The target is a VOC family protein from Euryarchaeota.

Target sequence: MSAIVHFEIFCEQEERASKFYAELFGWKIERIPGTKYWNINTQEGAAGGLTHRFNPIQKIINYFGVPSVSKACSRVEELGGRVLVPRMAVAGAGYYALCKDSEGNIFGLWEEDPEAWHQALL

Starting minibinder sequence: SEYERLLKEARRQAKIYIKYLDENYDMSVEDKAENIANQLLASGIFKQFTFEEMVEIIKEVIKEQ

Backbone model:
């Protein structure tokens, strides 16, 4: 069964948005050092990310957990959607892709794999 | 070298993100490069690059397209 496992919130002012959600929900929101990306720890559900909105139409992106991003991407194409960003690794955590559904909504796919990008680069 | 391999991979991923952003958003060259640099660095794969180095790499890729 596939469920929402991650989400991204886009904002114009990162500190303002972080304060809003931390005060509203008690989330722990911490910047990843060396980046302008914040991790959101919800404590009881899907973790999230928070980062700058570069275009006013960027809203929240939901990421759905799947056993295989590669297989899910193929299925997205068969169902009339489109793969926008193919399978990408997150070191030590897993893989994701970004897709567009039949209605034009952008969404993400996520596959947990603690060995992602773990193998040698040789 | 490992640096050269990672640079090649960063450029490859950058091309994917440039296409994605160009097809879905209206962004300046600077905003695109910063957005992509942030994404690539957040992946944990490109830790040996600074944010500034990554922005410059991506700007170069944008110029080539």

The structures here are all models, and every effect on binding is a prediction drawn from them rather than a measurement.

With the starting binder as the template, Asp31Glu/Ile45Tyr leaves predicted binding essentially unchanged. Glu31, in the binder's second helix, rests on target Phe54 as the aspartate did. Loop residue Ile45 lies against target Ala89 and Trp117; tyrosine keeps both, reaches Val90, Ala91, His118 and Leu121, and hydrogen-bonds to the backbone of Ala116 and Trp117. These extra contacts bring no net gain, perhaps partly because binder Glu9 shifts from target Trp117 to Leu121. The template stays.

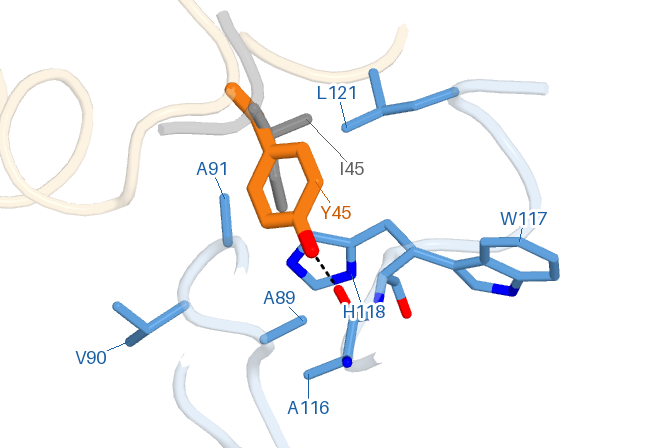
Ile45Tyr, with the old side chain in gray, the new one in orange and target residues, including Ala89, Trp117 and Leu121, in blue. Dashes in these pictures mark polar contacts in a single prediction; the text goes by what most predictions agree on, which may be fewer bonds.

Glu9Trp/Gln13Asn, in the first helix, is predicted to impair binding severely. Glu9 packs against target Trp117, whereas the tryptophan settles on Leu121. Asn13 still meets target Met88, though it is a methylene shorter than glutamine. The bulky indole may fit poorly beside Trp117, but the two mutations cannot be weighed separately.

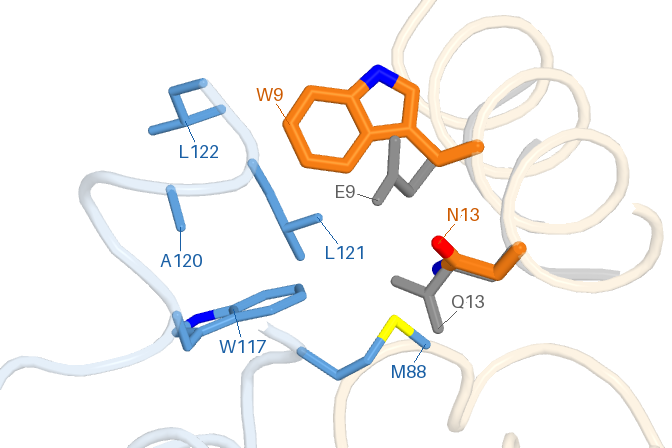
Glu9Trp/Gln13Asn with target Met88, Trp117 and Leu121.

With Gln13Leu/Ala42Leu, the modelled interface deteriorates. Leu13 keeps the contact with target Met88, and Leu42, in the second helix, adds target Ile32 to the alanine's contact with Tyr37. Elsewhere, though, binder Ile45 leaves Ala89 and Trp117, and binder Glu9 trades Trp117 for His118 and Ala120. The larger side chain at 42 may be prying this end of the interface out of position.

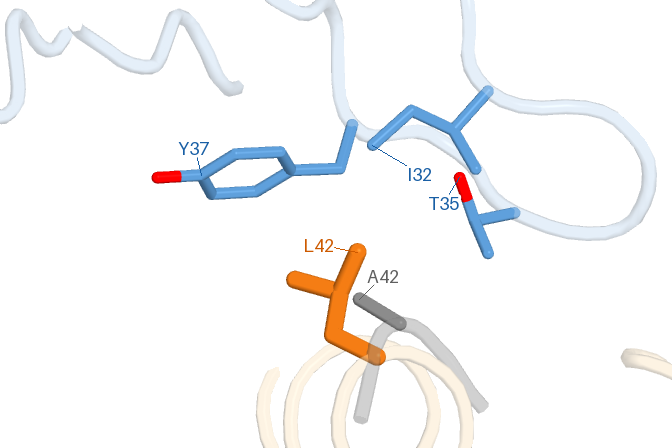
Ala42Leu beside target Ile32, Thr35 and Tyr37.

The Tyr20Asp/Glu34Gln variant is far less likely to bind, by the model, and cannot be placed on the target with any confidence. In the template, Tyr20 projects from the first helix onto a hydrophobic patch of target sheet formed by Leu84, Val85, Leu98 and Ile106, while Glu34 only grazes target Lys36. The tyrosine is the likelier culprit, since a short, charged aspartate cannot cover that patch and would be costly to bury there.

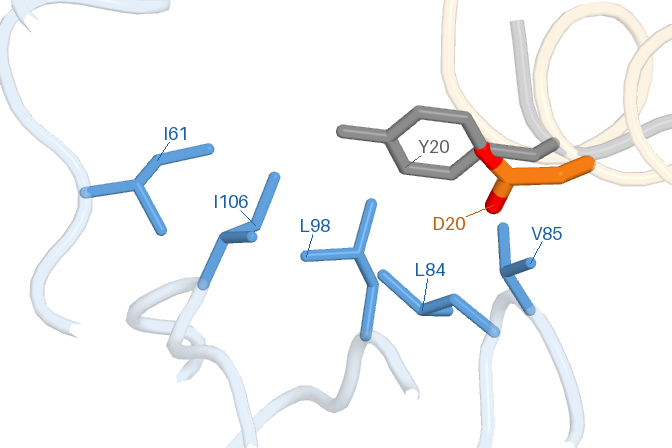
Tyr20Asp with target Ile61, Leu84, Val85, Leu98 and Ile106.

Gln39Arg/Phe51Met is expected to enhance affinity. Gln39, in the second helix, hardly reaches target Glu8 and Tyr37, but the longer, positively charged arginine forms a salt bridge with Glu8. In the third helix, Phe51 lay against target Lys36, and the more flexible methionine lies against Thr35 instead. The new ion pair is the most natural explanation, although Met51 may contribute. This variant becomes the template.

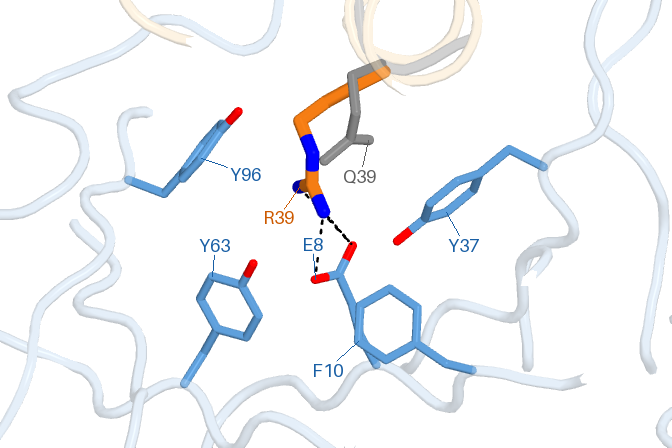
Gln39Arg with target Glu8 and the aromatic residues Phe10, Tyr37, Tyr63 and Tyr96.

On that background, Asn24Glu/Ser43Thr makes the modelled interaction stronger. Asn24, at the end of the first helix, hydrogen-bonds to target Lys100; glutamate makes salt bridges with both Lys100 and Arg82 and also packs on Leu84. Thr43 simply retains the serine's main-chain hydrogen bond to target Ala91. Binder Met27 gains a contact with target Asn55, while binder Glu34 loses a salt bridge to Lys36. Setting an acid between two basic residues probably drives the gain, and both mutations join Arg39 and Met51 in the template.

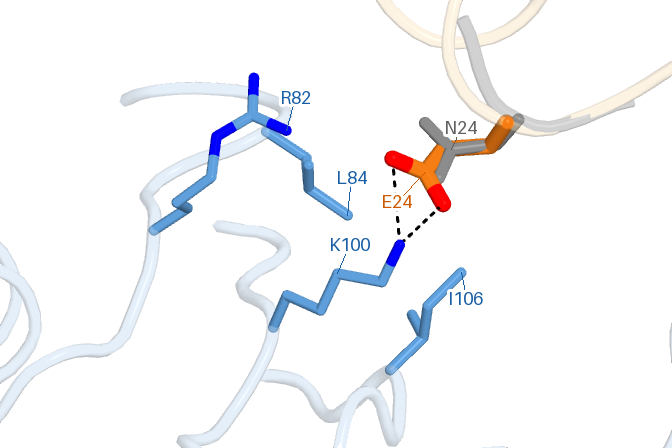
Asn24Glu with target Arg82, Leu84, Lys100 and Ile106.

Tyr17Leu/Asp31Asn is expected to reduce affinity. From the first helix, Tyr17 covers target Val85 and Met88 and hydrogen-bonds to Tyr96; leucine keeps only Val85. Asn31 gains a hydrogen bond to the backbone of target Phe54, a residue the aspartate only brushed, but this apparently does not make up for the lost ring and hydroxyl. The template is kept.

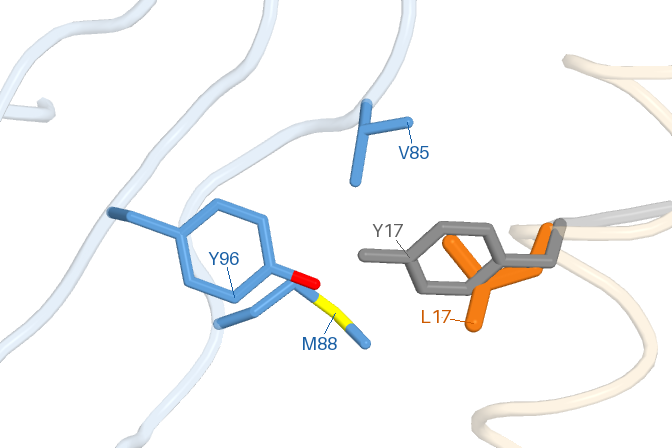
Tyr17Leu against target Val85, Met88 and Tyr96.

The modelled interaction gets weaker with Glu34Thr/Thr43Val. Thr34 packs on target Phe54 as the glutamate does. Val43 preserves the main-chain bond to target Ala91 and adds Val90, and binder Asp31 moves closer to Phe54. The contacts do not explain the loss, though a β-branched residue in place of glutamate may make the second helix less stable.

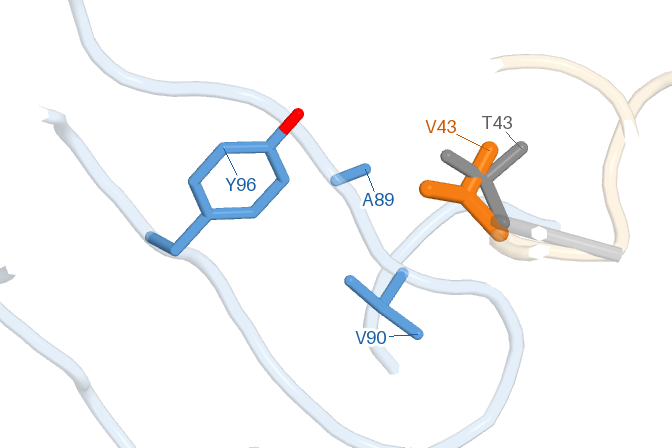
Thr43Val near target Ala89, Val90 and Tyr96.

Tyr17Leu/Asn35Ala is less likely to bind than the template, by the model. Leu17 again holds target Val85 while giving up Met88 and Tyr96. Asn35, in the second helix, packs on target Phe54 and hydrogen-bonds to Gln58, and alanine can do only the former. Each mutation removes a hydrogen bond, so either could be responsible.

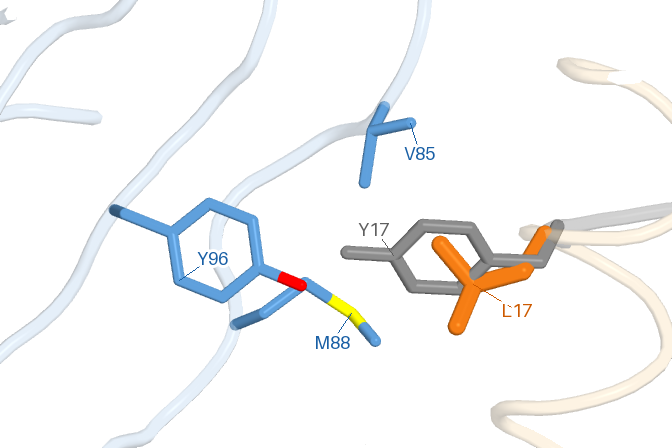
Tyr17Leu and the target's Val85, Met88 and Tyr96.

Asp31Asn/Lys47Glu is predicted to impair binding. Asn31 sits more fully on target Phe54 than the aspartate, and loop position 47 has no lasting contact with the target as either lysine or glutamate. Direct contacts offer no explanation; the charge reversal might act through longer-range electrostatics or the binder's own fold.

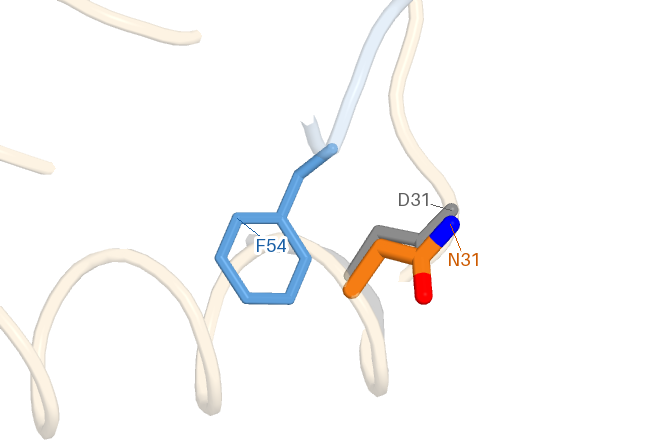
Asp31Asn next to target Phe54.

For Glu30Gln/Asn35Ala, the modelled interface deteriorates. Position 30, in the second helix, stays clear of the target before and after. Ala35 keeps target Phe54 but loses the hydrogen bond to Gln58. That is the only visible change at the interface, which points to the asparagine's amide as the useful group.

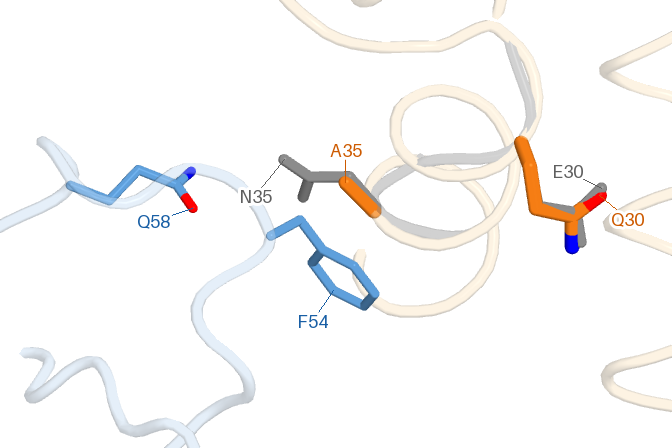
Asn35Ala/Glu30Gln with target Phe54 and Gln58.

Glu2Leu/Asn35Ala is likewise expected to reduce affinity. Glu2, at the start of the first helix, has no stable partner, and leucine merely skims target Ala120 and Leu121. Ala35 again lacks the bond to target Gln58. Binder Leu6 picks up target Leu121 and binder Glu9 picks up His118, but Glu9 and Ile45 both lose Trp117, which may add to the cost.

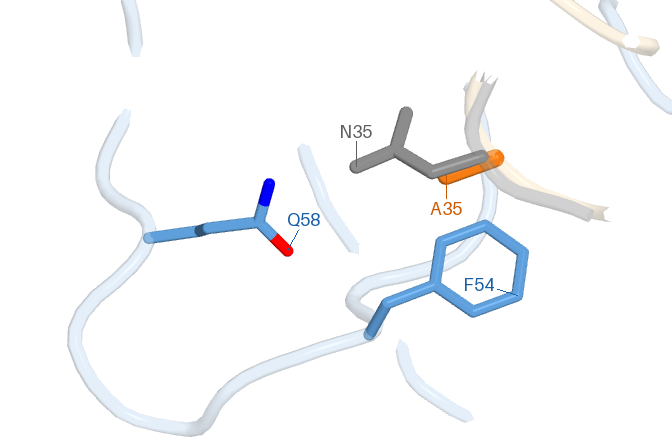
Asn35Ala beside target Phe54 and Gln58.

Glu2Leu/Tyr17Leu weakens the modelled interaction. Leu2 makes only glancing contact with target Leu121. This time Leu17 retains both Val85 and Met88 on the target, yet it still cannot hydrogen-bond to Tyr96. Since Tyr17Leu fares worse with each of its partner mutations, hydrophobic contact alone seems insufficient here.

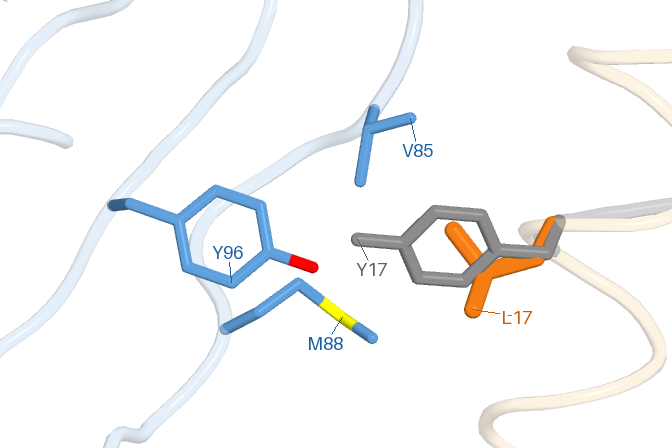
Tyr17Leu shown with target Val85, Met88 and Tyr96.

By the model, Asn35Trp/Ile45Tyr is less likely to bind. Trp35 lies on target Phe54 but, like alanine, forfeits the hydrogen bond to Gln58. Tyr45 makes the same broad contacts as before, including the backbone bonds to target Ala116 and Trp117, and binder Glu9 again moves from Trp117 to Leu121. Because Ile45Tyr was tolerated in an earlier variant, the loss of Asn35 is the more probable cause.

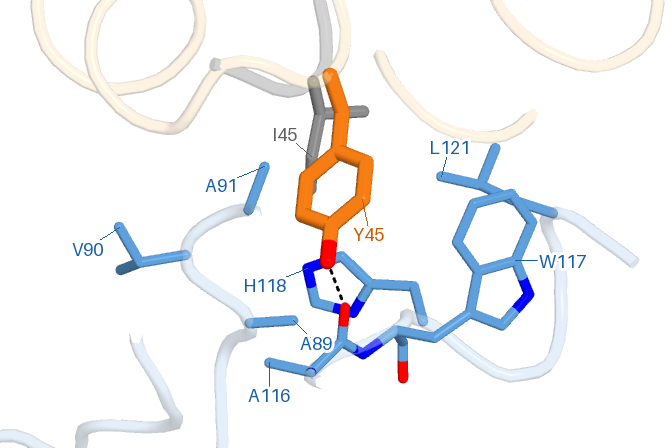
Ile45Tyr among target Ala89, Val90, Ala91, Ala116, Trp117, His118 and Leu121.

Glu2Leu/Asp31Asn has no appreciable effect on predicted binding, so the template stands. Leu2, like the glutamate, finds no consistent partner, and Asn31 turns a marginal contact with target Phe54 into a hydrogen bond to its backbone. Unless their effects cancel, both mutations are close to neutral. That suggests Tyr17Leu, Asn35Ala and Lys47Glu account for the losses in the variants that paired them with one of these.

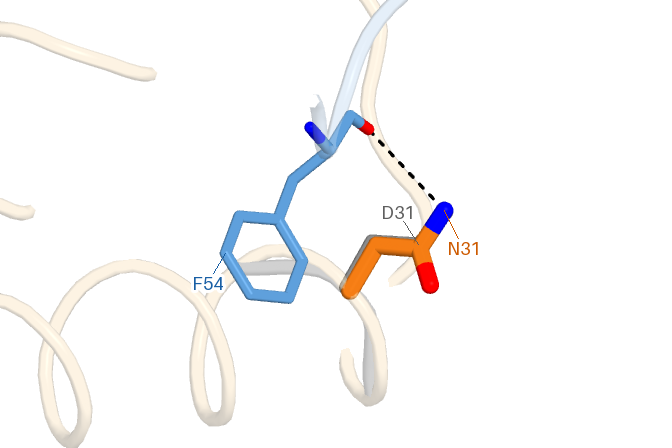
Asp31Asn alongside target Phe54.

With Glu9His/Ile45Glu, the modelled interface deteriorates sharply. His9 gives up target Trp117 and scarcely reaches Ala120. Glu45 keeps Trp117 but exchanges Ala89 for Val90 and Ala91, bringing a carboxylate onto a largely nonpolar surface that accommodates isoleucine or tyrosine. Elsewhere, binder Met27 loses target Asn55, while binder Asp31 and Asn38 gain contacts with Phe54 and the Tyr37 backbone. Both the misplaced charge and the loss of Glu9 could contribute, and neither mutation is kept.

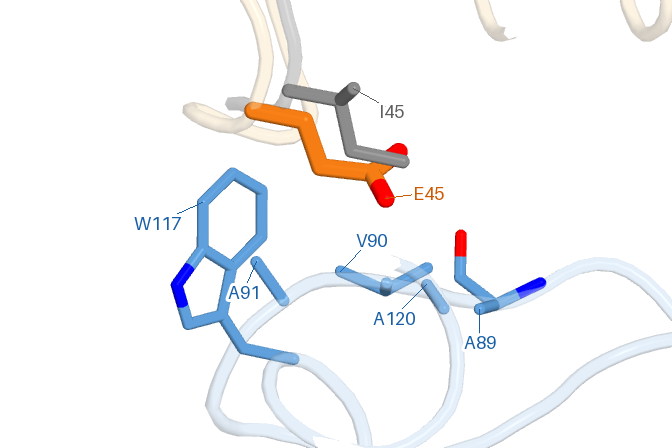
Ile45Glu with target Ala89, Val90, Ala91, Trp117 and Ala120.

The best design overall is the template carrying Asn24Glu/Gln39Arg/Ser43Thr/Phe51Met. It is far more likely to bind than the starting sequence, by the model, and its interface is predicted with confidence.

Final sequence: SEYERLLKEARRQAKIYIKYLDEEYDMSVEDKAENIANRLLATGIFKQFTMEEMVEIIKEVIKEQ

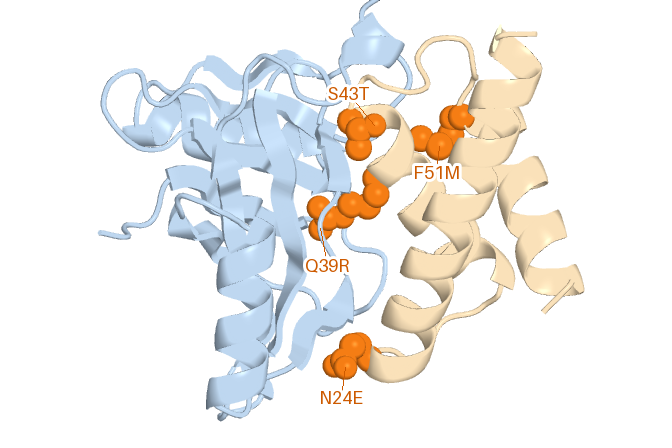
The whole final complex, with the target in pale blue, the binder in pale orange and the side chains that differ from the start as orange spheres.

Against this target, the predictions favor a hydrophobic center supported by matched charges. The binder's first helix should present Tyr20 to target Leu84, Val85 and Leu98, and Tyr17 to Val85 and Met88, with its hydrogen bond to Tyr96; binder Gln13 and Ile16 extend this surface. Both improvements include a new salt bridge: an arginine at binder position 39 for target Glu8, and a glutamate at 24 for Arg82 and Lys100. Met51 and Thr43 accompany them, with their individual value unresolved.

In the second helix, the models prefer asparagine at 35, which both touches target Phe54 and hydrogen-bonds to Gln58, and seem to prefer a small residue at 42, against target Tyr37. Target Trp117 appears best served by binder Glu9 together with a largely nonpolar residue at 45, where tyrosine shows no advantage over isoleucine. Binder positions 2 and 31 look tolerant.

Although every mutation was tried in a pair, the predictions argue against acids at binder positions 20 and 45, leucine at 17, alanine or tryptophan at 35 and aromatic rings at 9, and more tentatively against threonine at 34 and charge reversal at 47. Added bulk brings no predicted benefit here, even when it touches more of the target.